Client: The target is bacterial glucosamine-6-phosphate deaminase: MPISLNTRSRIKSLTLCADAEQASVYAAHKIADIIKDRQNAGKQAVLGLATGITPISIYKELVRLHKNESLSFQNVITFNLDEYYPICPNNDQSYTYFMHNYLFGQIDIAPQNIHIPHTDCSLEEVDDYCKDYEAKIRSYGGLDLQLLGIGRNGHIGFNEPGSRFDSITRLVELHELTRRDAETSFGSLDNVPRQAISVGIDTICQAKKILLVALGARKSEIIHKALNTSISEDLPASFLQNFPQVEYVLDSDAAALIEK

The starting minibinder is: GLEELIRELLERIARLMEELEREAGGGGEARTARRRLKRELYDQAILQVFQRVIRTREDNEDGEISEEELRRIVREVMRLVERAVEEARR

A model of the two together, with the target as the first chain:
Amino acid sequence: MPISLNTRSRIKSLTLCADAEQASVYAAHKIADIIKDRQNAGKQAVLGLATGITPISIYKELVRLHKNESLSFQNVITFNLDEYYPICPNNDQSYTYFMHNYLFGQIDIAPQNIHIPHTDCSLEEVDDYCKDYEAKIRSYGGLDLQLLGIGRNGHIGFNEPGSRFDSITRLVELHELTRRDAETSFGSLDNVPRQAISVGIDTICQAKKILLVALGARKSEIIHKALNTSISEDLPASFLQNFPQVEYVLDSDAAALIEK
Amino acid sequence: GLEELIRELLERIARLMEELEREAGGGGEARTARRRLKRELYDQAILQVFQRVIRTREDNEDGEISEEELRRIVREVMRLVERAVEEARR
Repeated sequence: MPISLNTRSRIKSLTLCADAEQASVYAAHKIADIIKDRQNAGKQAVLGLATGITPISIYKELVRLHKNESLSFQNVITFNLDEYYPICPNNDQSYTYFMHNYLFGQIDIAPQNIHIPHTDCSLEEVDDYCKDYEAKIRSYGGLDLQLLGIGRNGHIGFNEPGSRFDSITRLVELHELTRRDAETSFGSLDNVPRQAISVGIDTICQAKKILLVALGARKSEIIHKALNTSISEDLPASFLQNFPQVEYVLDSDAAALIEK
Repeated sequence: GLEELIRELLERIARLMEELEREAGGGGEARTARRRLKRELYDQAILQVFQRVIRTREDNEDGEISEEELRRIVREVMRLVERAVEEARR
């Protein structure tokens, strides 16, 4: 696919917050507004969700809105970006465990509306499973919003450097650095899965709205690159430059290298 | 703790689905349908466990959950699973 070169300065899709808490609250309220707007229209809200440290505070605010301000998730359909393969859902390092612990167990979402890649399909079945995951997203009319973090190397989901821009949901090999970053959590490198199921870049970019959240000084260099360098498969987040529905939500530390 | 509770529950669900597989038999489409049911039961059971554990911790003064309470939650959730399987047995 040809990719036109764009400057990010003409796209005012940056939201700069004073700190990580304010950025997390802002992101949570953007998600809540989509939920409420869809409810008011008598429609479902279809959300792509992420795991990791960045979303924890976002989910905490969504839970607060649910418990204290009557935000209902009954019309919400969710699809998680990824999951280790193989992994047992009871493993406290699984993204299944993460999502139930930090969000789903504390809100009123219907269990049939929760979609996280499963670990019980065999290698022979995984391609068909991934096609079914994609088809299910399409059956709800696509994602109304995709929540994203960004890795220090520019990955989104488990779409590591080298991922194709036209990728869809598929089984991926985890980069050695990614596995080493998880080593302590799993107890040893040998315990870290070598693969994952990840929603692809093409699928992410078809979402009606994309909210990329980056917090902390460690993200400043990669955010600068993702916004300013030429679009490349070597920097997966750079593909977002072509999509006007992308909003970057940054705290001051993550935005430190942006010239403004 | 909670990880072990979930493991025990999922193992019990797996055993129940193996019994259903032996009773029903059938070809590839029936096997595929039973795999989807197993996934649905796992998803529902996991959610029910987390909801009950979190609520119990919130209700307890120390924010903790006892082994006795965990065992009660397993029994309650497994009862729901067994009902769902019975309804599917037609």

Consultant: Nothing here is measured; structures and binding effects alike are computational predictions.

Client: Does Asp43→Ser in the binder make its association with the target less stable?

Consultant: Yes, the predicted association is less stable. Asp43, on helix 2, hydrogen-bonds to target His118. Serine is shorter and uncharged, so it may miss that partner, though the variant cannot be placed reliably. The starting sequence remains the working design.

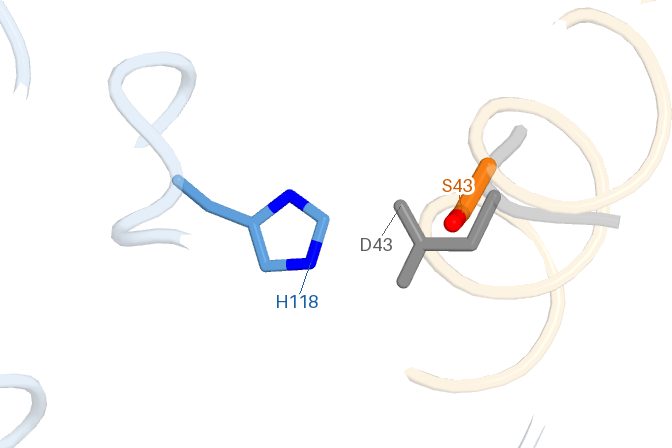
Asp43→Ser beside target His118, with the old side chain gray, the new one orange and target residues blue. Dashes in these pictures mark polar contacts in a single prediction; only those that persist from model to model count as bonds in the text.

Client: Does Ile46→Tyr weaken or strengthen binding?

Consultant: It greatly weakens predicted binding, so Ile46 stays. This helix 2 residue rests against target Pro89 and His100. There is no dependable structure with tyrosine, but its long ring plausibly fits poorly in a space that suits a compact, branched side chain.

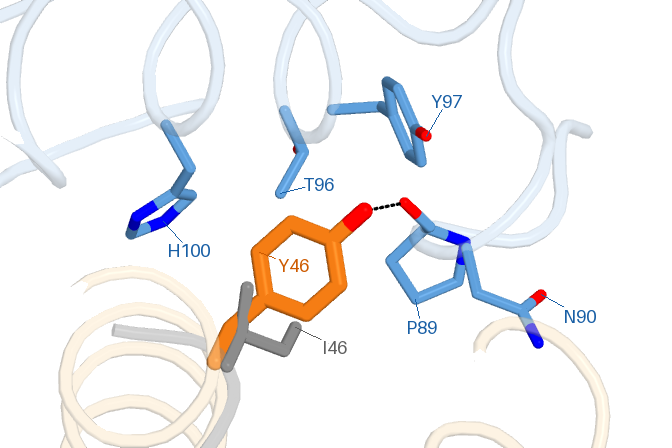
Ile46→Tyr with target Pro89, Tyr97 and His100.

Client: Up, down or flat: binding after Phe50→Tyr?

Consultant: Far down, by prediction, and the mutation is dropped. Phe50, on helix 2, nestles against target Tyr97, His100 and Asn101. Tyrosine adds only a hydroxyl, which might crowd them or be buried without a partner. The variant's placement is too uncertain to tell.

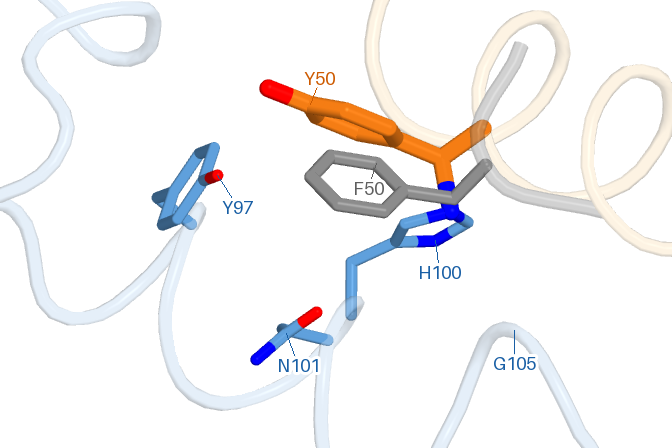
Phe50→Tyr with target Tyr97, His100 and Asn101.

Client: Does Glu58→Tyr make the association less stable?

Consultant: Yes, much less stable in the model, so Glu58 stays. On helix 2, it forms a salt bridge with target Lys67. Neutral tyrosine cannot replace that charge pairing, which is a likely cause, although no clear binding arrangement emerges.

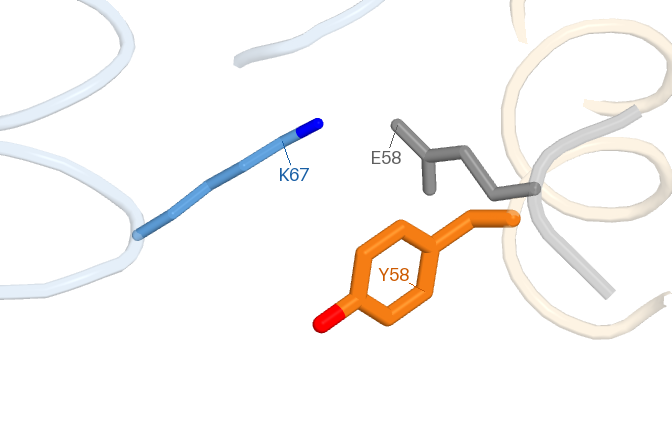
Glu58→Tyr laid onto the earlier pose, beside target Lys67.

Client: Does Asp43→Tyr weaken or strengthen binding?

Consultant: It weakens computed binding sharply and is not kept. The new contacts are unknown, but a bulky ring presumably cannot reproduce the small carboxylate's hydrogen bond to target His118.

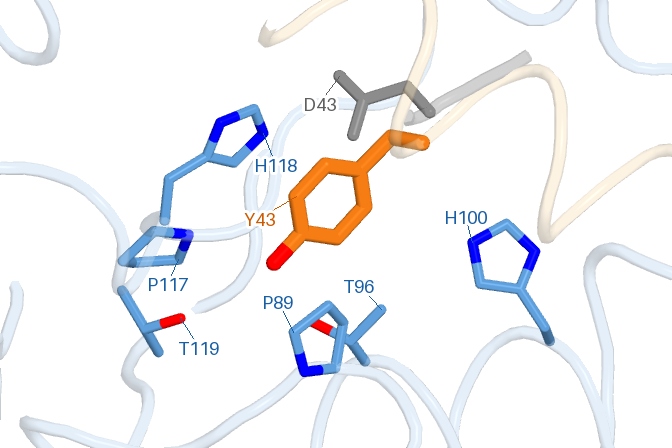
Asp43→Tyr laid onto the earlier pose, near target Thr96, His100 and His118.

Client: Up, down or flat after Ile6→Val + Asp43→Tyr?

Consultant: Predicted binding is far down, leaving the working design unchanged. Ile6, on helix 1, lies against target Asn90, and valine would shorten its reach. This complex is unresolved too. Since Asp43→Tyr alone already does badly, the trial says little about valine.

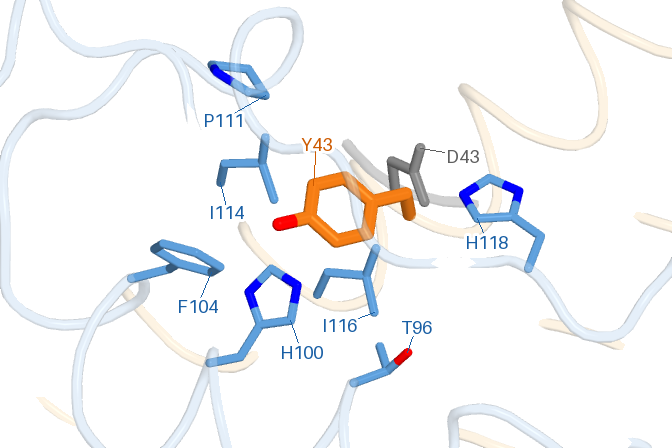
Asp43→Tyr from the double mutant, laid onto the earlier pose near target His100, Ile114 and His118.

Client: Does Ile54→Asn make the association less stable?

Consultant: No, the modelled association becomes far more stable. Ile54, on helix 2, sits against target Gly105 and Gln106. Asparagine keeps the Gln106 contact and adds a hydrogen bond to the backbone of Gly105. Glycine leaves its backbone relatively accessible, so an amide probably suits this spot better than a hydrocarbon does. This variant becomes the working design.

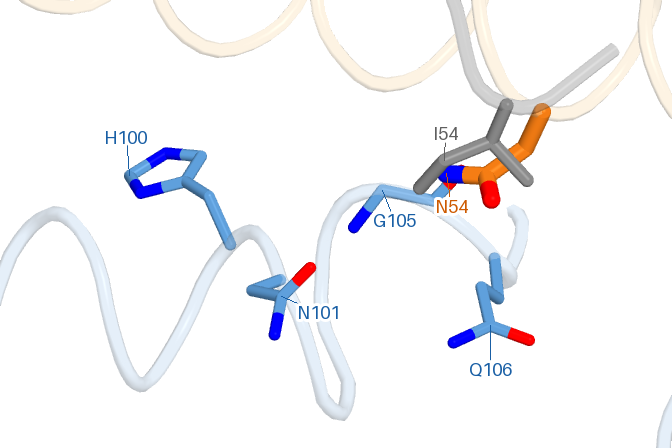
Ile54→Asn with target Asn101, Gly105 and Gln106.

Client: Does Ile46→Leu + Val49→Ala weaken or strengthen that design's binding?

Consultant: It weakens it in the prediction, so neither is kept. Leucine still meets target His100 but loses Pro89, suggesting that isoleucine's branching matters. Binder position 49, also on helix 2, makes no consistent target contact with either residue. Farther away, binder Glu3 loses its contacts with target Asn91 and Asp92, including a hydrogen bond. Neither mutation can be blamed alone.

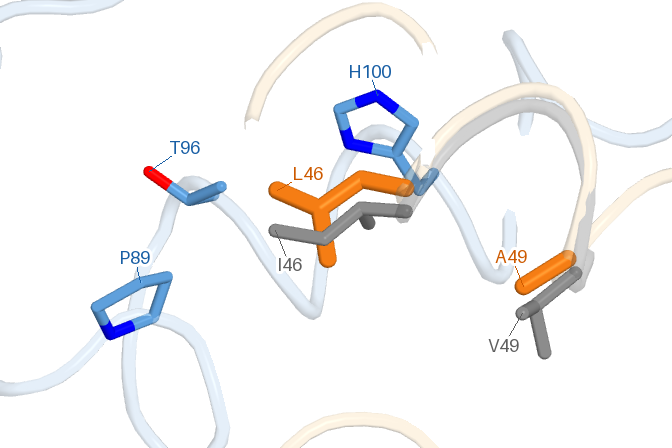
Ile46→Leu + Val49→Ala with target Pro89, Thr96 and His100.

Client: Up, down or flat: binding after Asp43→Arg + Ile46→Leu?

Consultant: Far down in the model, and both are discarded. Arginine leans on target Pro111 and gives up aspartate's hydrogen bond to His118. Leucine again loses target Pro89, and binder Arg39 parts from target Tyr129. The longer, oppositely charged residue at 43 may add to the cost of poorer packing at 46.

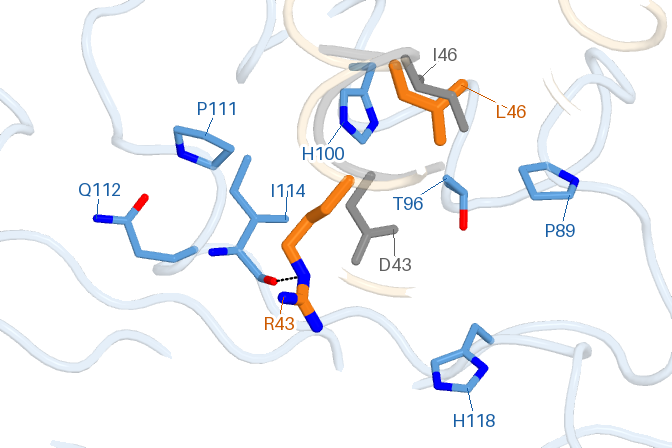
Asp43→Arg + Ile46→Leu with target Pro89, His100, Pro111 and His118.

Client: Does Phe50→Gln make the association less stable?

Consultant: Yes, it is predicted to be far less stable, so Phe50 stays. No trustworthy pose shows where glutamine goes. As tyrosine also does poorly, I infer that the patch formed by target Tyr97, His100 and Asn101 prefers a ring without a polar tip.

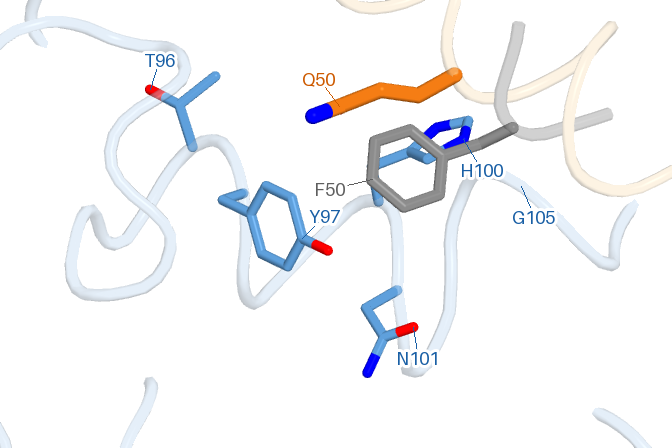
Phe50→Gln with target Tyr97, His100 and Asn101.

Client: Does Glu3→Leu + Asp43→Ser weaken or strengthen binding?

Consultant: It greatly weakens expected binding, and the working design stands. Glu3, on helix 1, touches target Asn90, Asn91 and Asp92, and hydrogen-bonds to the Asp92 backbone despite their like charges. Leucine removes that repulsion, contacts target Asp92 and Tyr97, and bonds to Asn90 through its own backbone. Binder Ser43 loses target His118 and only grazes His100, Pro111 and Ile114. Serine is unfavorable alone in the starting design, so leucine's share is unclear.

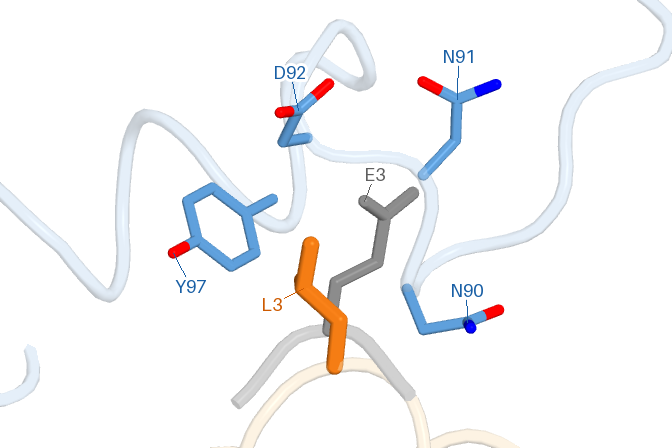
Glu3→Leu with target Asn90, Asn91, Asp92 and Tyr97.

Client: Up, down or flat after Ile6→Ala + Glu58→Ile?

Consultant: Computed binding is far down, so neither carries forward. Alanine trims the side chain that meets target Asn90, while isoleucine removes the charge that pairs with target Lys67. Either could matter, and there is no reliable complex to inspect.

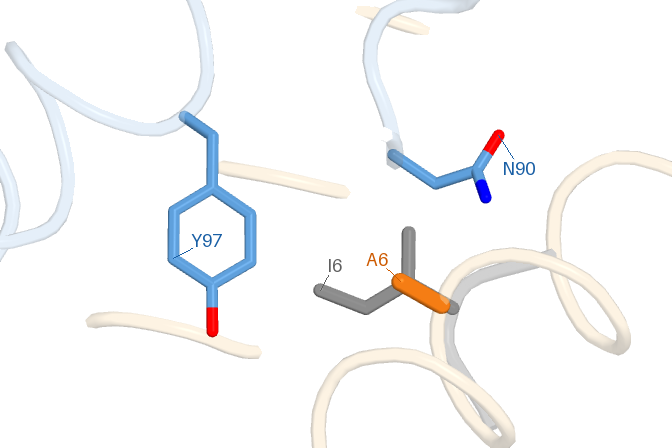
Ile6→Ala laid onto the earlier pose, near target Asn90 and Tyr97.

Client: Does Phe50→Met + Asn54→Lys make the association less stable?

Consultant: Yes, by a wide predicted margin, and both are rejected. The binder's position becomes uncertain. Flexible methionine may cover target Tyr97 and His100 less well than a flat ring, and lysine may be too long to reproduce the bond to target Gly105.

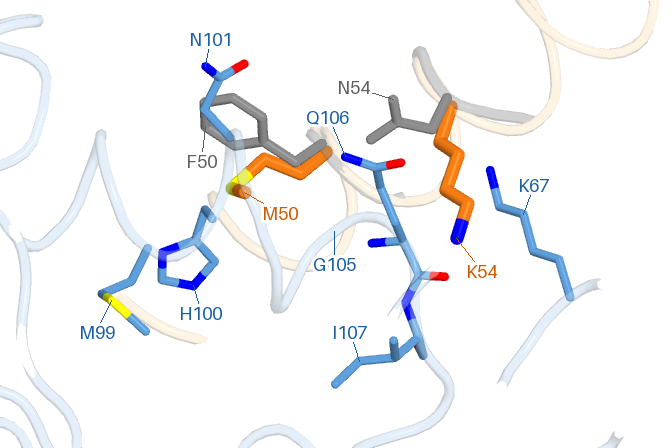
Phe50→Met + Asn54→Lys laid onto the earlier pose, near target His100, Asn101, Gly105 and Gln106.

Client: Does Ile6→Tyr weaken or strengthen binding?

Consultant: It weakens modelled binding severely, so Ile6 stays. Tyrosine may be too large for the place isoleucine occupies against the target loop at Asn90. Without a credible pose, that remains a guess.

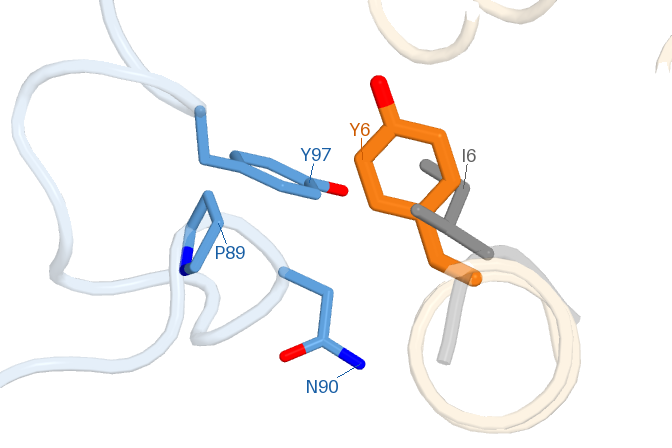
Ile6→Tyr with target Pro89, Asn90 and Tyr97.

Client: Up, down or flat: binding after Ile6→Ala + Ile46→Asn?

Consultant: Far down, as predicted, and both isoleucines are retained. Between them they cover target Pro89, Asn90 and His100. Shrinking one and making the other polar probably erodes that packing, but the new contacts cannot be established.

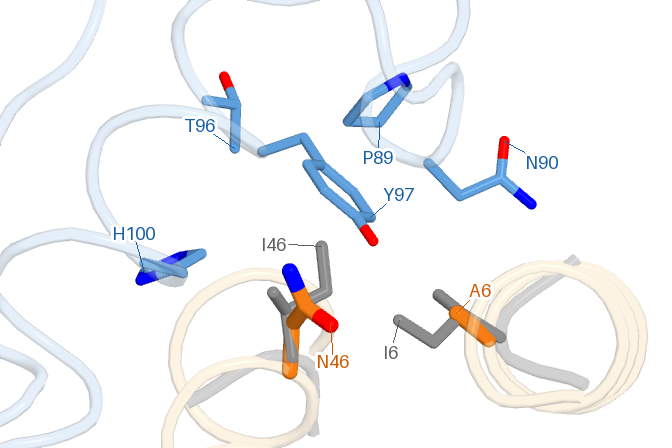
Ile6→Ala + Ile46→Asn with target Pro89, Asn90 and His100.

Client: Does Tyr42→Trp + Gln44→Tyr make the association less stable?

Consultant: No, the predicted association becomes more stable, and both helix 2 mutations join the working design. Tyr42 only brushes target Pro89, whereas tryptophan settles against it. Position 44 goes the other way: glutamine rests on target Pro111, which tyrosine hardly reaches. Binder Lys38 gains a salt bridge to target Asp120, while binder Glu3 and Arg39 lose packing against target Asn90 and Tyr129, respectively. A broad indole against proline is a plausible benefit, but neither mutation is tested alone.

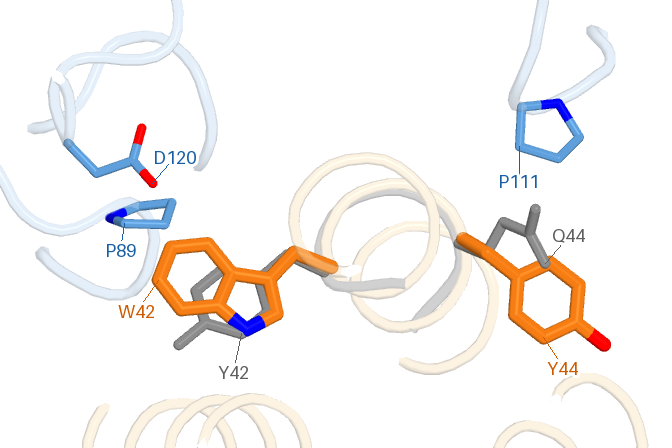
Tyr42→Trp + Gln44→Tyr with target Pro89, Pro111 and Asp120.

Client: Which design comes out best overall?

Consultant: The one carrying Tyr42→Trp + Gln44→Tyr + Ile54→Asn. It is predicted to bind far better than the start, and its interface is modelled with confidence.

Its sequence is: GLEELIRELLERIARLMEELEREAGGGGEARTARRRLKRELWDYAILQVFQRVNRTREDNEDGEISEEELRRIVREVMRLVERAVEEARR

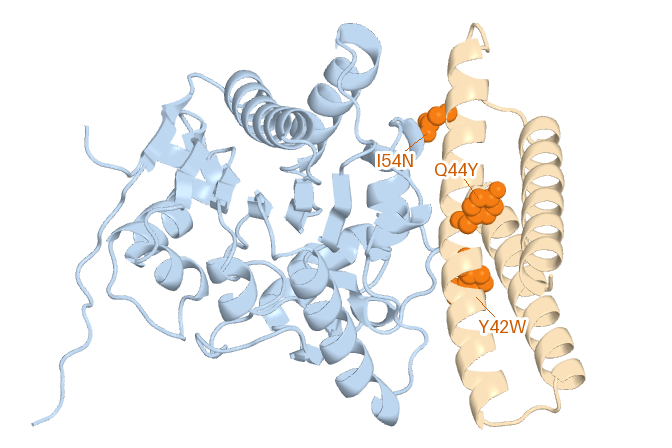
The final complex, with the target pale blue, the binder pale orange and the side chains of binder Trp42, Tyr44 and Asn54 as orange spheres.

Client: What does this target want from a binder?

Consultant: The predictions favor a closely fitted nonpolar center on binder helix 2. That means branched Ile46 against target Pro89 and His100, and the plain ring of Phe50 against target Tyr97, His100 and Asn101. Binder Leu47, never varied, covers target His100, Phe104, Pro111 and Ile114. Binder Trp42, which reaches target Pro89, is favored together with Tyr44. From helix 1, Ile6 and the untested Leu10 lie against target Asn90 and Pro89.

Around that center, they favor matched polar partners: binder Asn54 for the backbone of target Gly105, binder Asp43 for target His118, and binder Glu58 for target Lys67. The binder's positive Arg35, Lys38 and Arg39 pair with the target's Glu125 or Asp120, though no trial changes them.

They argue against tyrosine at binder positions 6, 43, 46, 50 and 58, against glutamine at 50, and against giving up the carboxylates at 43 and 58.